User: The target is a SUF system NifU family Fe-S cluster assembly protein from Thalassomonas, and the binder is a 66-residue minibinder.

Target sequence: MVTDKKQAMLYQQALLQHHKNPVGFNEAISFSHQARGSNAACGDEITLQLAYADDTIKAVAFSGDSCAICRASASILCQQLPGATAKQADEQMMDILAGLDGQQVFPQEAEALMAVSQYPVRKQCALLPWTALKEIIPQLLARTNTESNTESHAEENSENPQEKN

Starting binder: SRERRRRIVRELAAADKPEIFRILRELRAEGFTFREIQRLLNEVADRGDDEGAARAFFAFFEFEQQ

Structure prediction before any mutation:
Amino acid sequence: MVTDKKQAMLYQQALLQHHKNPVGFNEAISFSHQARGSNAACGDEITLQLAYADDTIKAVAFSGDSCAICRASASILCQQLPGATAKQADEQMMDILAGLDGQQVFPQEAEALMAVSQYPVRKQCALLPWTALKEIIPQLLARTNTESNTESHAEENSENPQEKN
Amino acid sequence: SRERRRRIVRELAAADKPEIFRILRELRAEGFTFREIQRLLNEVADRGDDEGAARAFFAFFEFEQQ
């Protein structure tokens, strides 16, 4: 119990540090993918931008009018995802969503989000960047599959237009 | 009003939880919305230490769900 209270305070302080010095906030990047999210319950709005190349995430940035918890959660996202493949990002996202849903413990890199687990309104704030990411991930996975299919489709016949003529 | 806002921010940064709740109740009685209170707390985070800011924010989160 005493250890739990000290750990809770450490998580709370870590979230406020992310709010104070948010990773990726209003950074200009040459993004390839973008998603918007909003949450009527807390009034937060976020735009998430992600640069994806060479089968990895190169950079992540976000903007929007958001509360401290949404900003801190987006900061954690922007800190963790660079360097990940689409599959790794999907796995991290699912772990965070499951942690916020109460189904499992958080990954170590996002343990600070435990601080909002008992506050339903703020839990929705923490979810928002990750639900925006959820809209991007399938596009990254589909791009990888498209590139594989393109390689296997090397030959084609063209019969038109000389067609004419 | 700016002077009062700065005084409230300093007070919230230094207060313990019972005092934070008292201040929040006074602000609500005066017509401050939860978003206006959140903006005051952002100033607490910008000017206070992390422990004081965390205490104020999480007391507010507890207050708003009451």

What is the site like?

Reply: The target offers nonpolar surface around Leu16, Ile69 and Tyr119, along with charged residues such as Lys20, Asp65 and Arg122. The binder meets them with helices 3 and 4. All structures and binding changes here are computed predictions, not laboratory measurements.

User: The opening round swaps Asn42 to Glu in binder helix 3, where Asn only grazes target His19 and Ala68. Is this variant predicted to bind more strongly than the start?

Reply: Yes, it is predicted to be stronger, and it becomes the parent sequence. Glu42 rests against target His19, probably helped by its longer reach.

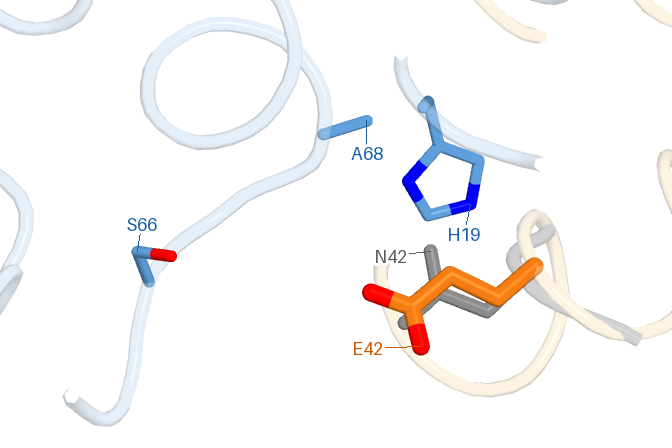
Asn42 to Glu, with the old side chain gray, the new one orange, and target His19, Ser66 and Ala68 blue. Here and below, any dashes link polar atoms that lie close in one sampled model; the discussion ignores those that don't recur across predictions.

User: Phe61, in binder helix 4, sits against target Ile69, Tyr119 and Arg122. Is Phe61 to Trp predicted to be stronger or weaker than the parent sequence?

Reply: Far weaker. The binder can no longer be placed reliably, which suggests that the larger ring does not fit this space.

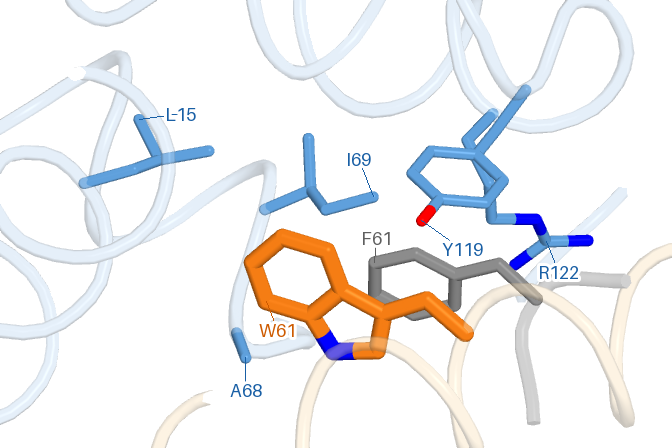
Phe61 to Trp, with target Ile69, Tyr119 and Arg122.

User: Next come Val9 to Ile in binder helix 1 and Ala54 to Gln in helix 4. Val9 has no lasting target contact, while Ala54 skims target Met9, Gln12 and Leu16. Does predicted binding improve?

Reply: No, it is on a par, so the pair is not kept. Ile9 stays out of the interface. Gln54 hydrogen bonds to target Gln12 and the Met9 backbone, so added hydrogen bonds need not bring a net gain.

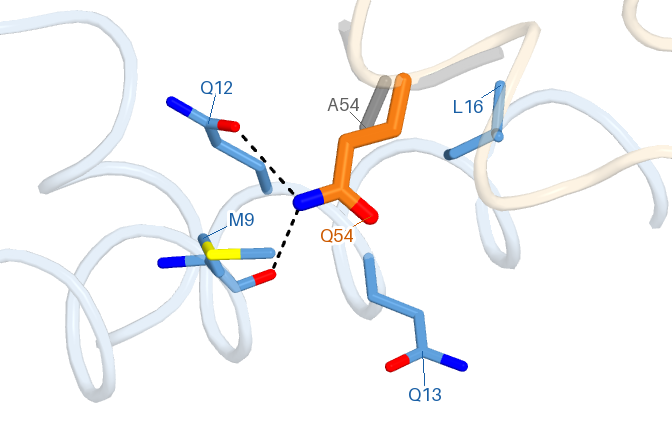
Ala54 to Gln, with target Met9, Gln12, Gln13 and Leu16.

User: Now Ala54 to Gln is paired with Gly48 to Tyr, in a binder loop that brushes target Lys20. What is the impact on binding strength?

Reply: Predicted strength increases, and both swaps enter the parent sequence. Gln54 makes the same hydrogen bonds and lies against target Leu16, while binder Glu42 shifts from target His19 to Ala68. The previous round hints that Tyr48 matters, alone or with Gln54, but its faint contact with target Lys20 does not explain why.

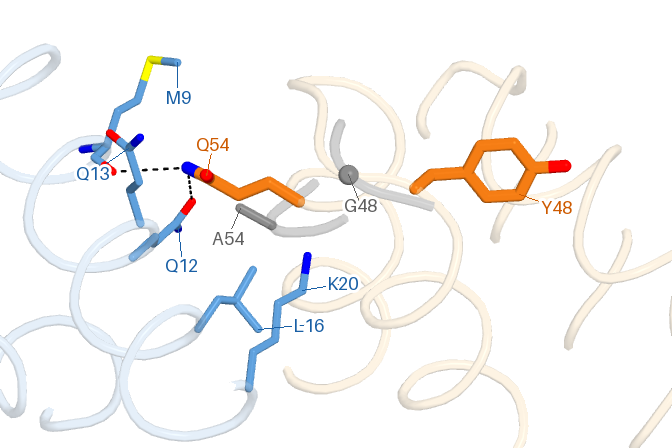
Ala54 to Gln and Gly48 to Tyr, with target Met9, Gln12, Leu16 and Lys20.

User: Glu64, in binder helix 4, touches target Val121 and forms a salt bridge with Arg122. Does Glu64 to Leu make a stronger binder?

Reply: No, it is predicted to be much weaker. Leu hardly reaches target Arg122, and binder Gln38 loses its hydrogen bond to that residue too. The arginine seems to need a polar, ideally acidic, partner here.

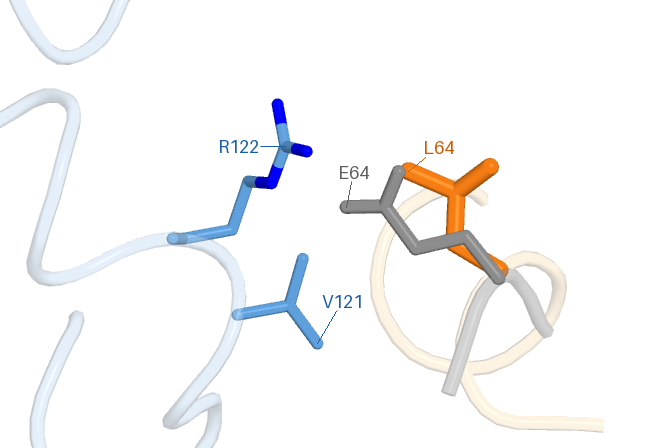
Glu64 to Leu, with target Val121 and Arg122.

User: Take Gln54 to Thr with Glu64 to Tyr, replacing the binder's partners for target Gln12 and Arg122. Stronger or weaker?

Reply: Far weaker, by prediction. Thr54 keeps contact without the hydrogen bonds, and Tyr64 finds no stable partner. The lost salt bridge is a plausible cause, as with Leu64, though the two swaps are not separated.

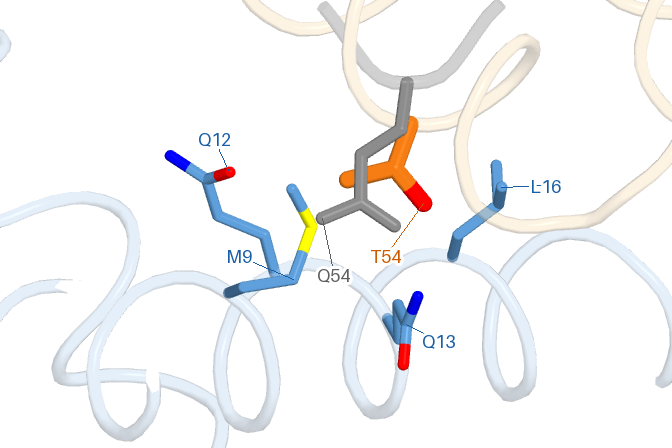
Gln54 to Thr, with target Met9, Gln12 and Gln13.

User: Gln38, in binder helix 3, hydrogen bonds to target Arg122. Does Gln38 to Asp improve on the parent sequence?

Reply: Yes, modelled binding improves, and the swap is carried forward. The hydrogen bond becomes a salt bridge, so binder Asp38 and Glu64 both engage that positive charge, which likely explains the gain. Binder Arg35 and Arg39 also pick up hydrogen bonds to the target backbone at Asp65 and Ser66, respectively.

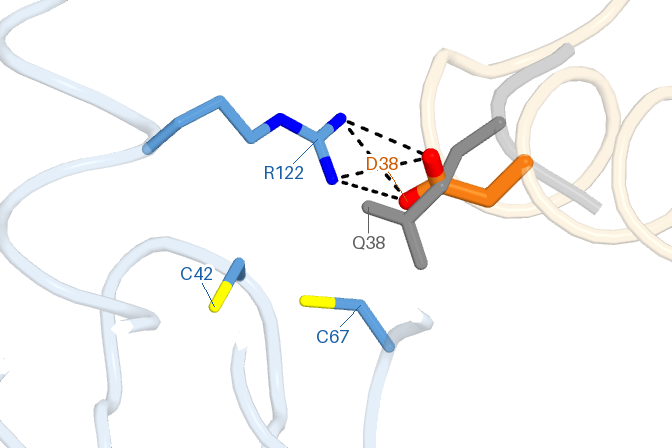
Gln38 to Asp, with target Cys42, Cys67 and Arg122.

User: Arg35, in binder helix 3, forms salt bridges with target Asp44 and Asp65 and hydrogen bonds to the backbone of Gly43 and Asp65. Binder Ala53, in helix 4, touches target Leu16. What is the effect of Arg35 to Tyr with Ala53 to Gln?

Reply: Computed binding strength drops sharply. Tyr35 merely grazes target Asp65, and Gln53 only brushes target Lys20. Leaving the acidic loops without Arg35 probably hurts, but either swap could contribute.

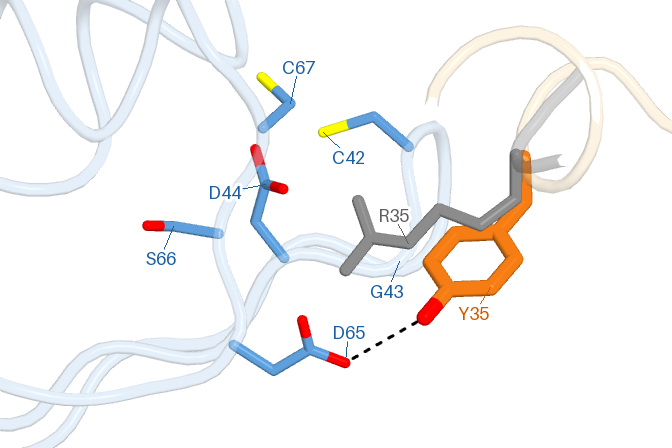
Arg35 to Tyr, with target Gly43, Asp44 and Asp65.

User: Binder Ala45, in helix 3, hydrogen bonds through its backbone to target Lys20, and binder Phe60, in helix 4, skims target Arg122. Is Ala45 to Tyr with Phe60 to Gln stronger?

Reply: No, the prediction is weaker binding. Tyr45 reaches target Leu16 and Gln17, and Gln60 hydrogen bonds to target Arg122. However, binder Asp50 loses its hold on target Leu16, Gln17 and Lys20, so the tyrosine may be displacing a useful neighbor.

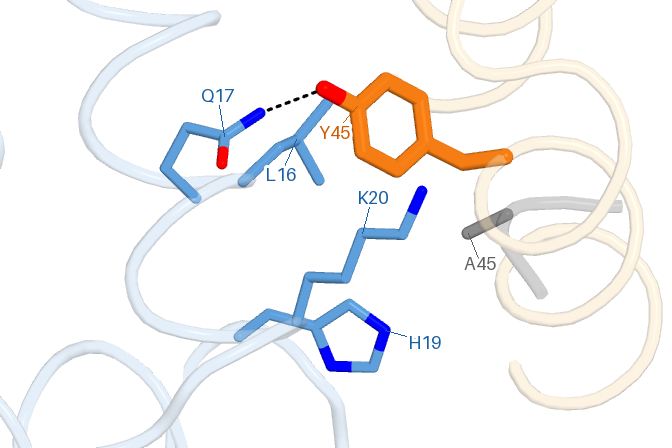
Ala45 to Tyr, with target Leu16, Gln17 and Lys20.

User: Phe58, in binder helix 4, nestles among target Gln12, Ala115, Val116 and Tyr119. Is Phe58 to Ile stronger or weaker?

Reply: Much weaker in the model. Ile retains only target Gln12. Being hydrophobic is apparently not enough without the ring's reach across this patch.

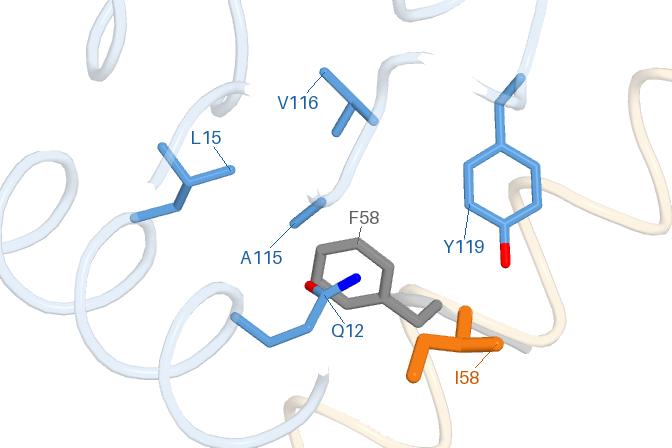
Phe58 to Ile, with target Gln12, Ala115, Val116 and Tyr119.

User: This round tries Arg35 to Leu alone, at the binder's link to target Asp44 and Asp65. Does binding improve?

Reply: No, predicted binding declines steeply. Leu makes only glancing contact with target Cys42 and Asp65, suggesting that the arginine's charge and hydrogen bonds matter.

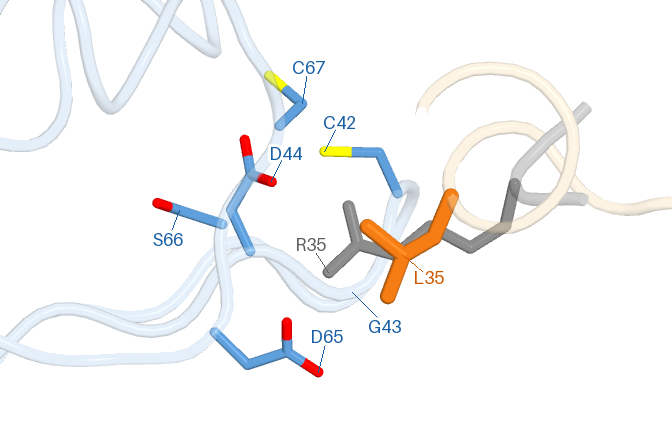
Arg35 to Leu, with target Cys42, Asp44 and Asp65.

User: Binder Gln54 hydrogen bonds to target Gln12 and the Met9 backbone. How does Gln54 to Asn affect binding strength?

Reply: Expected strength is essentially unaffected, and Gln stays. The shorter amide hydrogen bonds to target Gln13 instead and lies against Gln12 and Leu16, apparently an even trade.

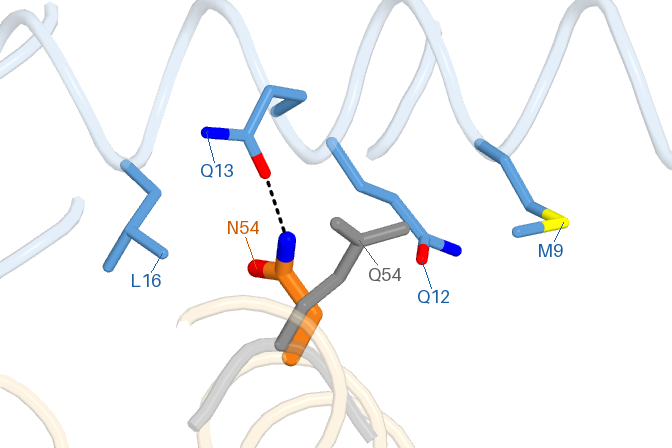
Gln54 to Asn, with target Met9, Gln12, Gln13 and Leu16.

User: Binder Glu42 now touches target His19 and forms a salt bridge with Arg71. Is Glu42 to Pro stronger than the parent sequence?

Reply: No, it is computed to be far weaker. Pro still meets target His19 but cannot form the salt bridge. Lacking a backbone NH, it may also distort helix 3, where binder Arg35 loses its bridge to target Asp44.

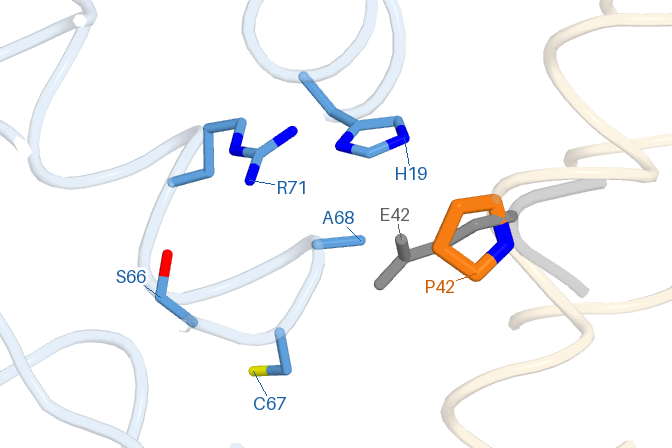
Glu42 to Pro, with target His19, Ala68 and Arg71.

User: Binder Asp38 pairs with target Arg122, and binder Phe61 lies against target Ile69, Tyr119 and Arg122. Is Asp38 to Tyr with Phe61 to His stronger or weaker?

Reply: Far weaker by prediction, with no dependable bound arrangement to inspect. Losing an acid and making the ring more polar could both hurt, and their shares are unknown.

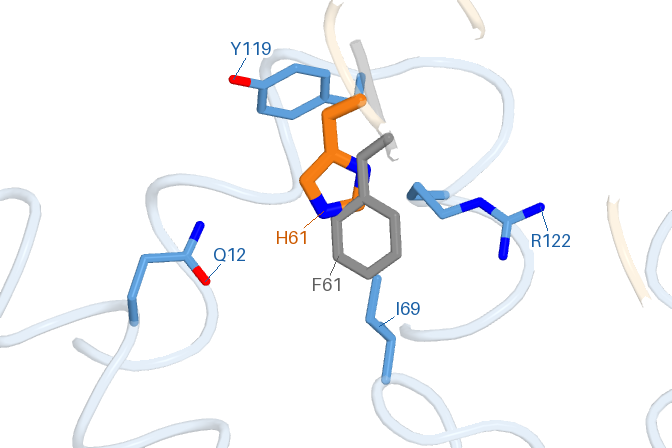
Phe61 to His, with target Ile69, Tyr119 and Arg122.

User: In binder helix 4, Phe60 grazes target Arg122, while Gln65 rests on target Tyr119, Pro120 and Val121. Does Phe60 to Met with Gln65 to Val improve binding?

Reply: No, modelled binding declines greatly. Met60 remains marginal, Val65 loses steady contact, and binder Arg35 and Arg39 lose hydrogen bonds to the target backbone. Valine may be too short, although its effect is not isolated.

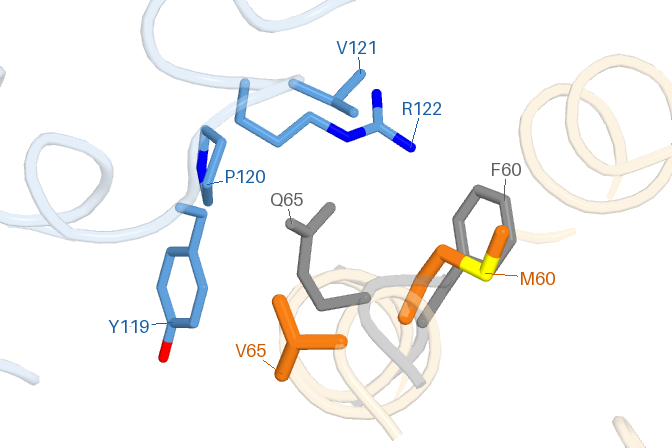
Gln65 to Val and Phe60 to Met, with target Tyr119, Pro120, Val121 and Arg122.

User: What is the impact of Ala45 to Asp with Gln54 to Arg? The first binder position hydrogen bonds to target Lys20, the second to target Met9 and Gln12.

Reply: Predicted binding strength decreases. Asp45 gains a salt bridge with target Lys20, while Arg54 keeps the bond to target Gln12 but not to Met9. Binder Asp50 loses contact with target Leu16 and Gln17, as it does alongside Tyr45, so crowding may again contribute.

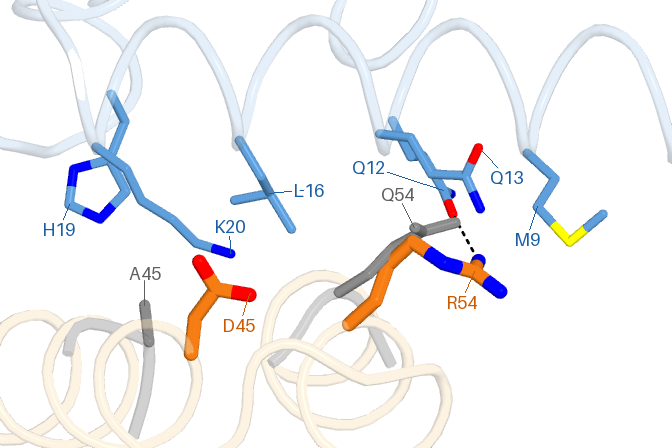
Gln54 to Arg and Ala45 to Asp, with target Met9, Gln12, Leu16 and Lys20.

User: At the binder arginine that bridges target Asp44 and Asp65, does Arg35 to Ile give a stronger binder?

Reply: No, a weaker one in the model. Ile settles against target Cys42, but that nonpolar contact seems not to repay the lost salt bridges.

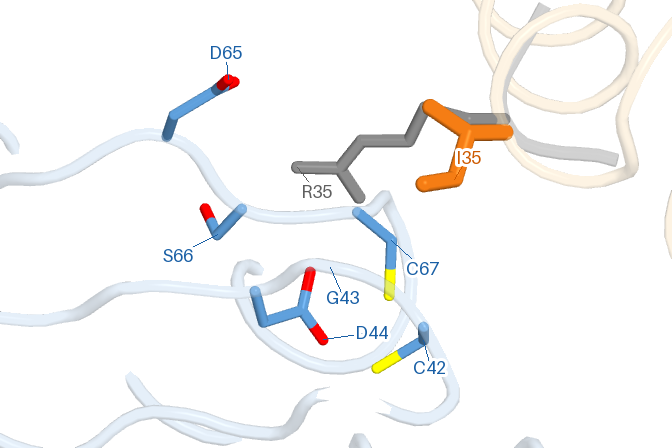
Arg35 to Ile, with target Cys42, Asp44 and Asp65.

User: Consider Arg35 to Glu, facing those same aspartates, with Glu62 to Lys in binder helix 4, where Glu brushes target Tyr119. Stronger or weaker?

Reply: Weaker, as predicted against the parent sequence. Lys62 stays peripheral, Glu35 has no lasting contact, and binder Arg39 loses its bridge to target Asp65. Charge repulsion is plausible, though the contacts do not explain why this pair costs less than Leu35.

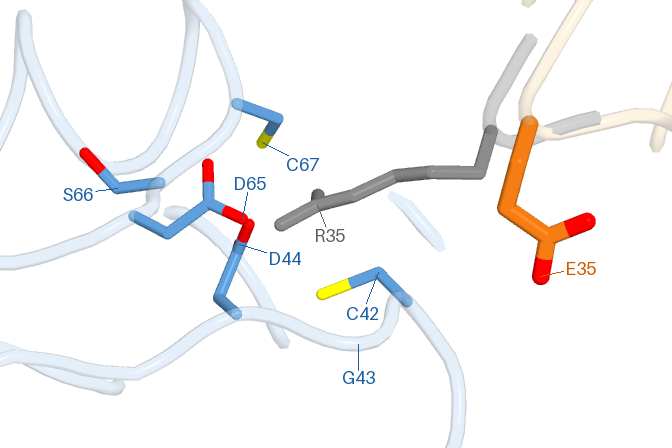
Arg35 to Glu, with target Gly43, Asp44 and Asp65.

User: Which design comes out best overall?

Reply: The one carrying Gln38 to Asp, Asn42 to Glu, Gly48 to Tyr and Ala54 to Gln. It is predicted to bind far better than the start, with a confidently modelled interface.

Final binder: SRERRRRIVRELAAADKPEIFRILRELRAEGFTFREIDRLLEEVADRYDDEGAQRAFFAFFEFEQQ

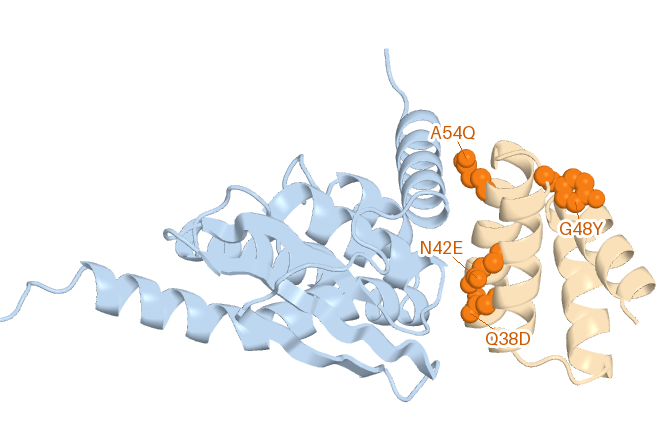
The final complex, with the target pale blue, the binder pale orange and side chains that differ from the start as orange spheres.

User: What does this target want from a binder?

Reply: Along binder helix 3, the predictions favor complementary charges: Arg35 for target Asp44 and Asp65, Asp38 for target Arg122, and Glu42 for target His19 and Arg71. On helix 4, they favor phenylalanines at 58 and 61 around target Tyr119, an acid at 64 for target Arg122, and probably the reach of Gln65. Binder position 54 accepts either amide, while the role of Tyr48 remains unexplained.

They disfavor replacing binder Arg35 or Glu64, shrinking Phe58, enlarging Phe61 and putting proline at 42. More tentatively, they favor keeping binder position 45 small, so that its neighbor Asp50 can stay with target Leu16, Gln17 and Lys20.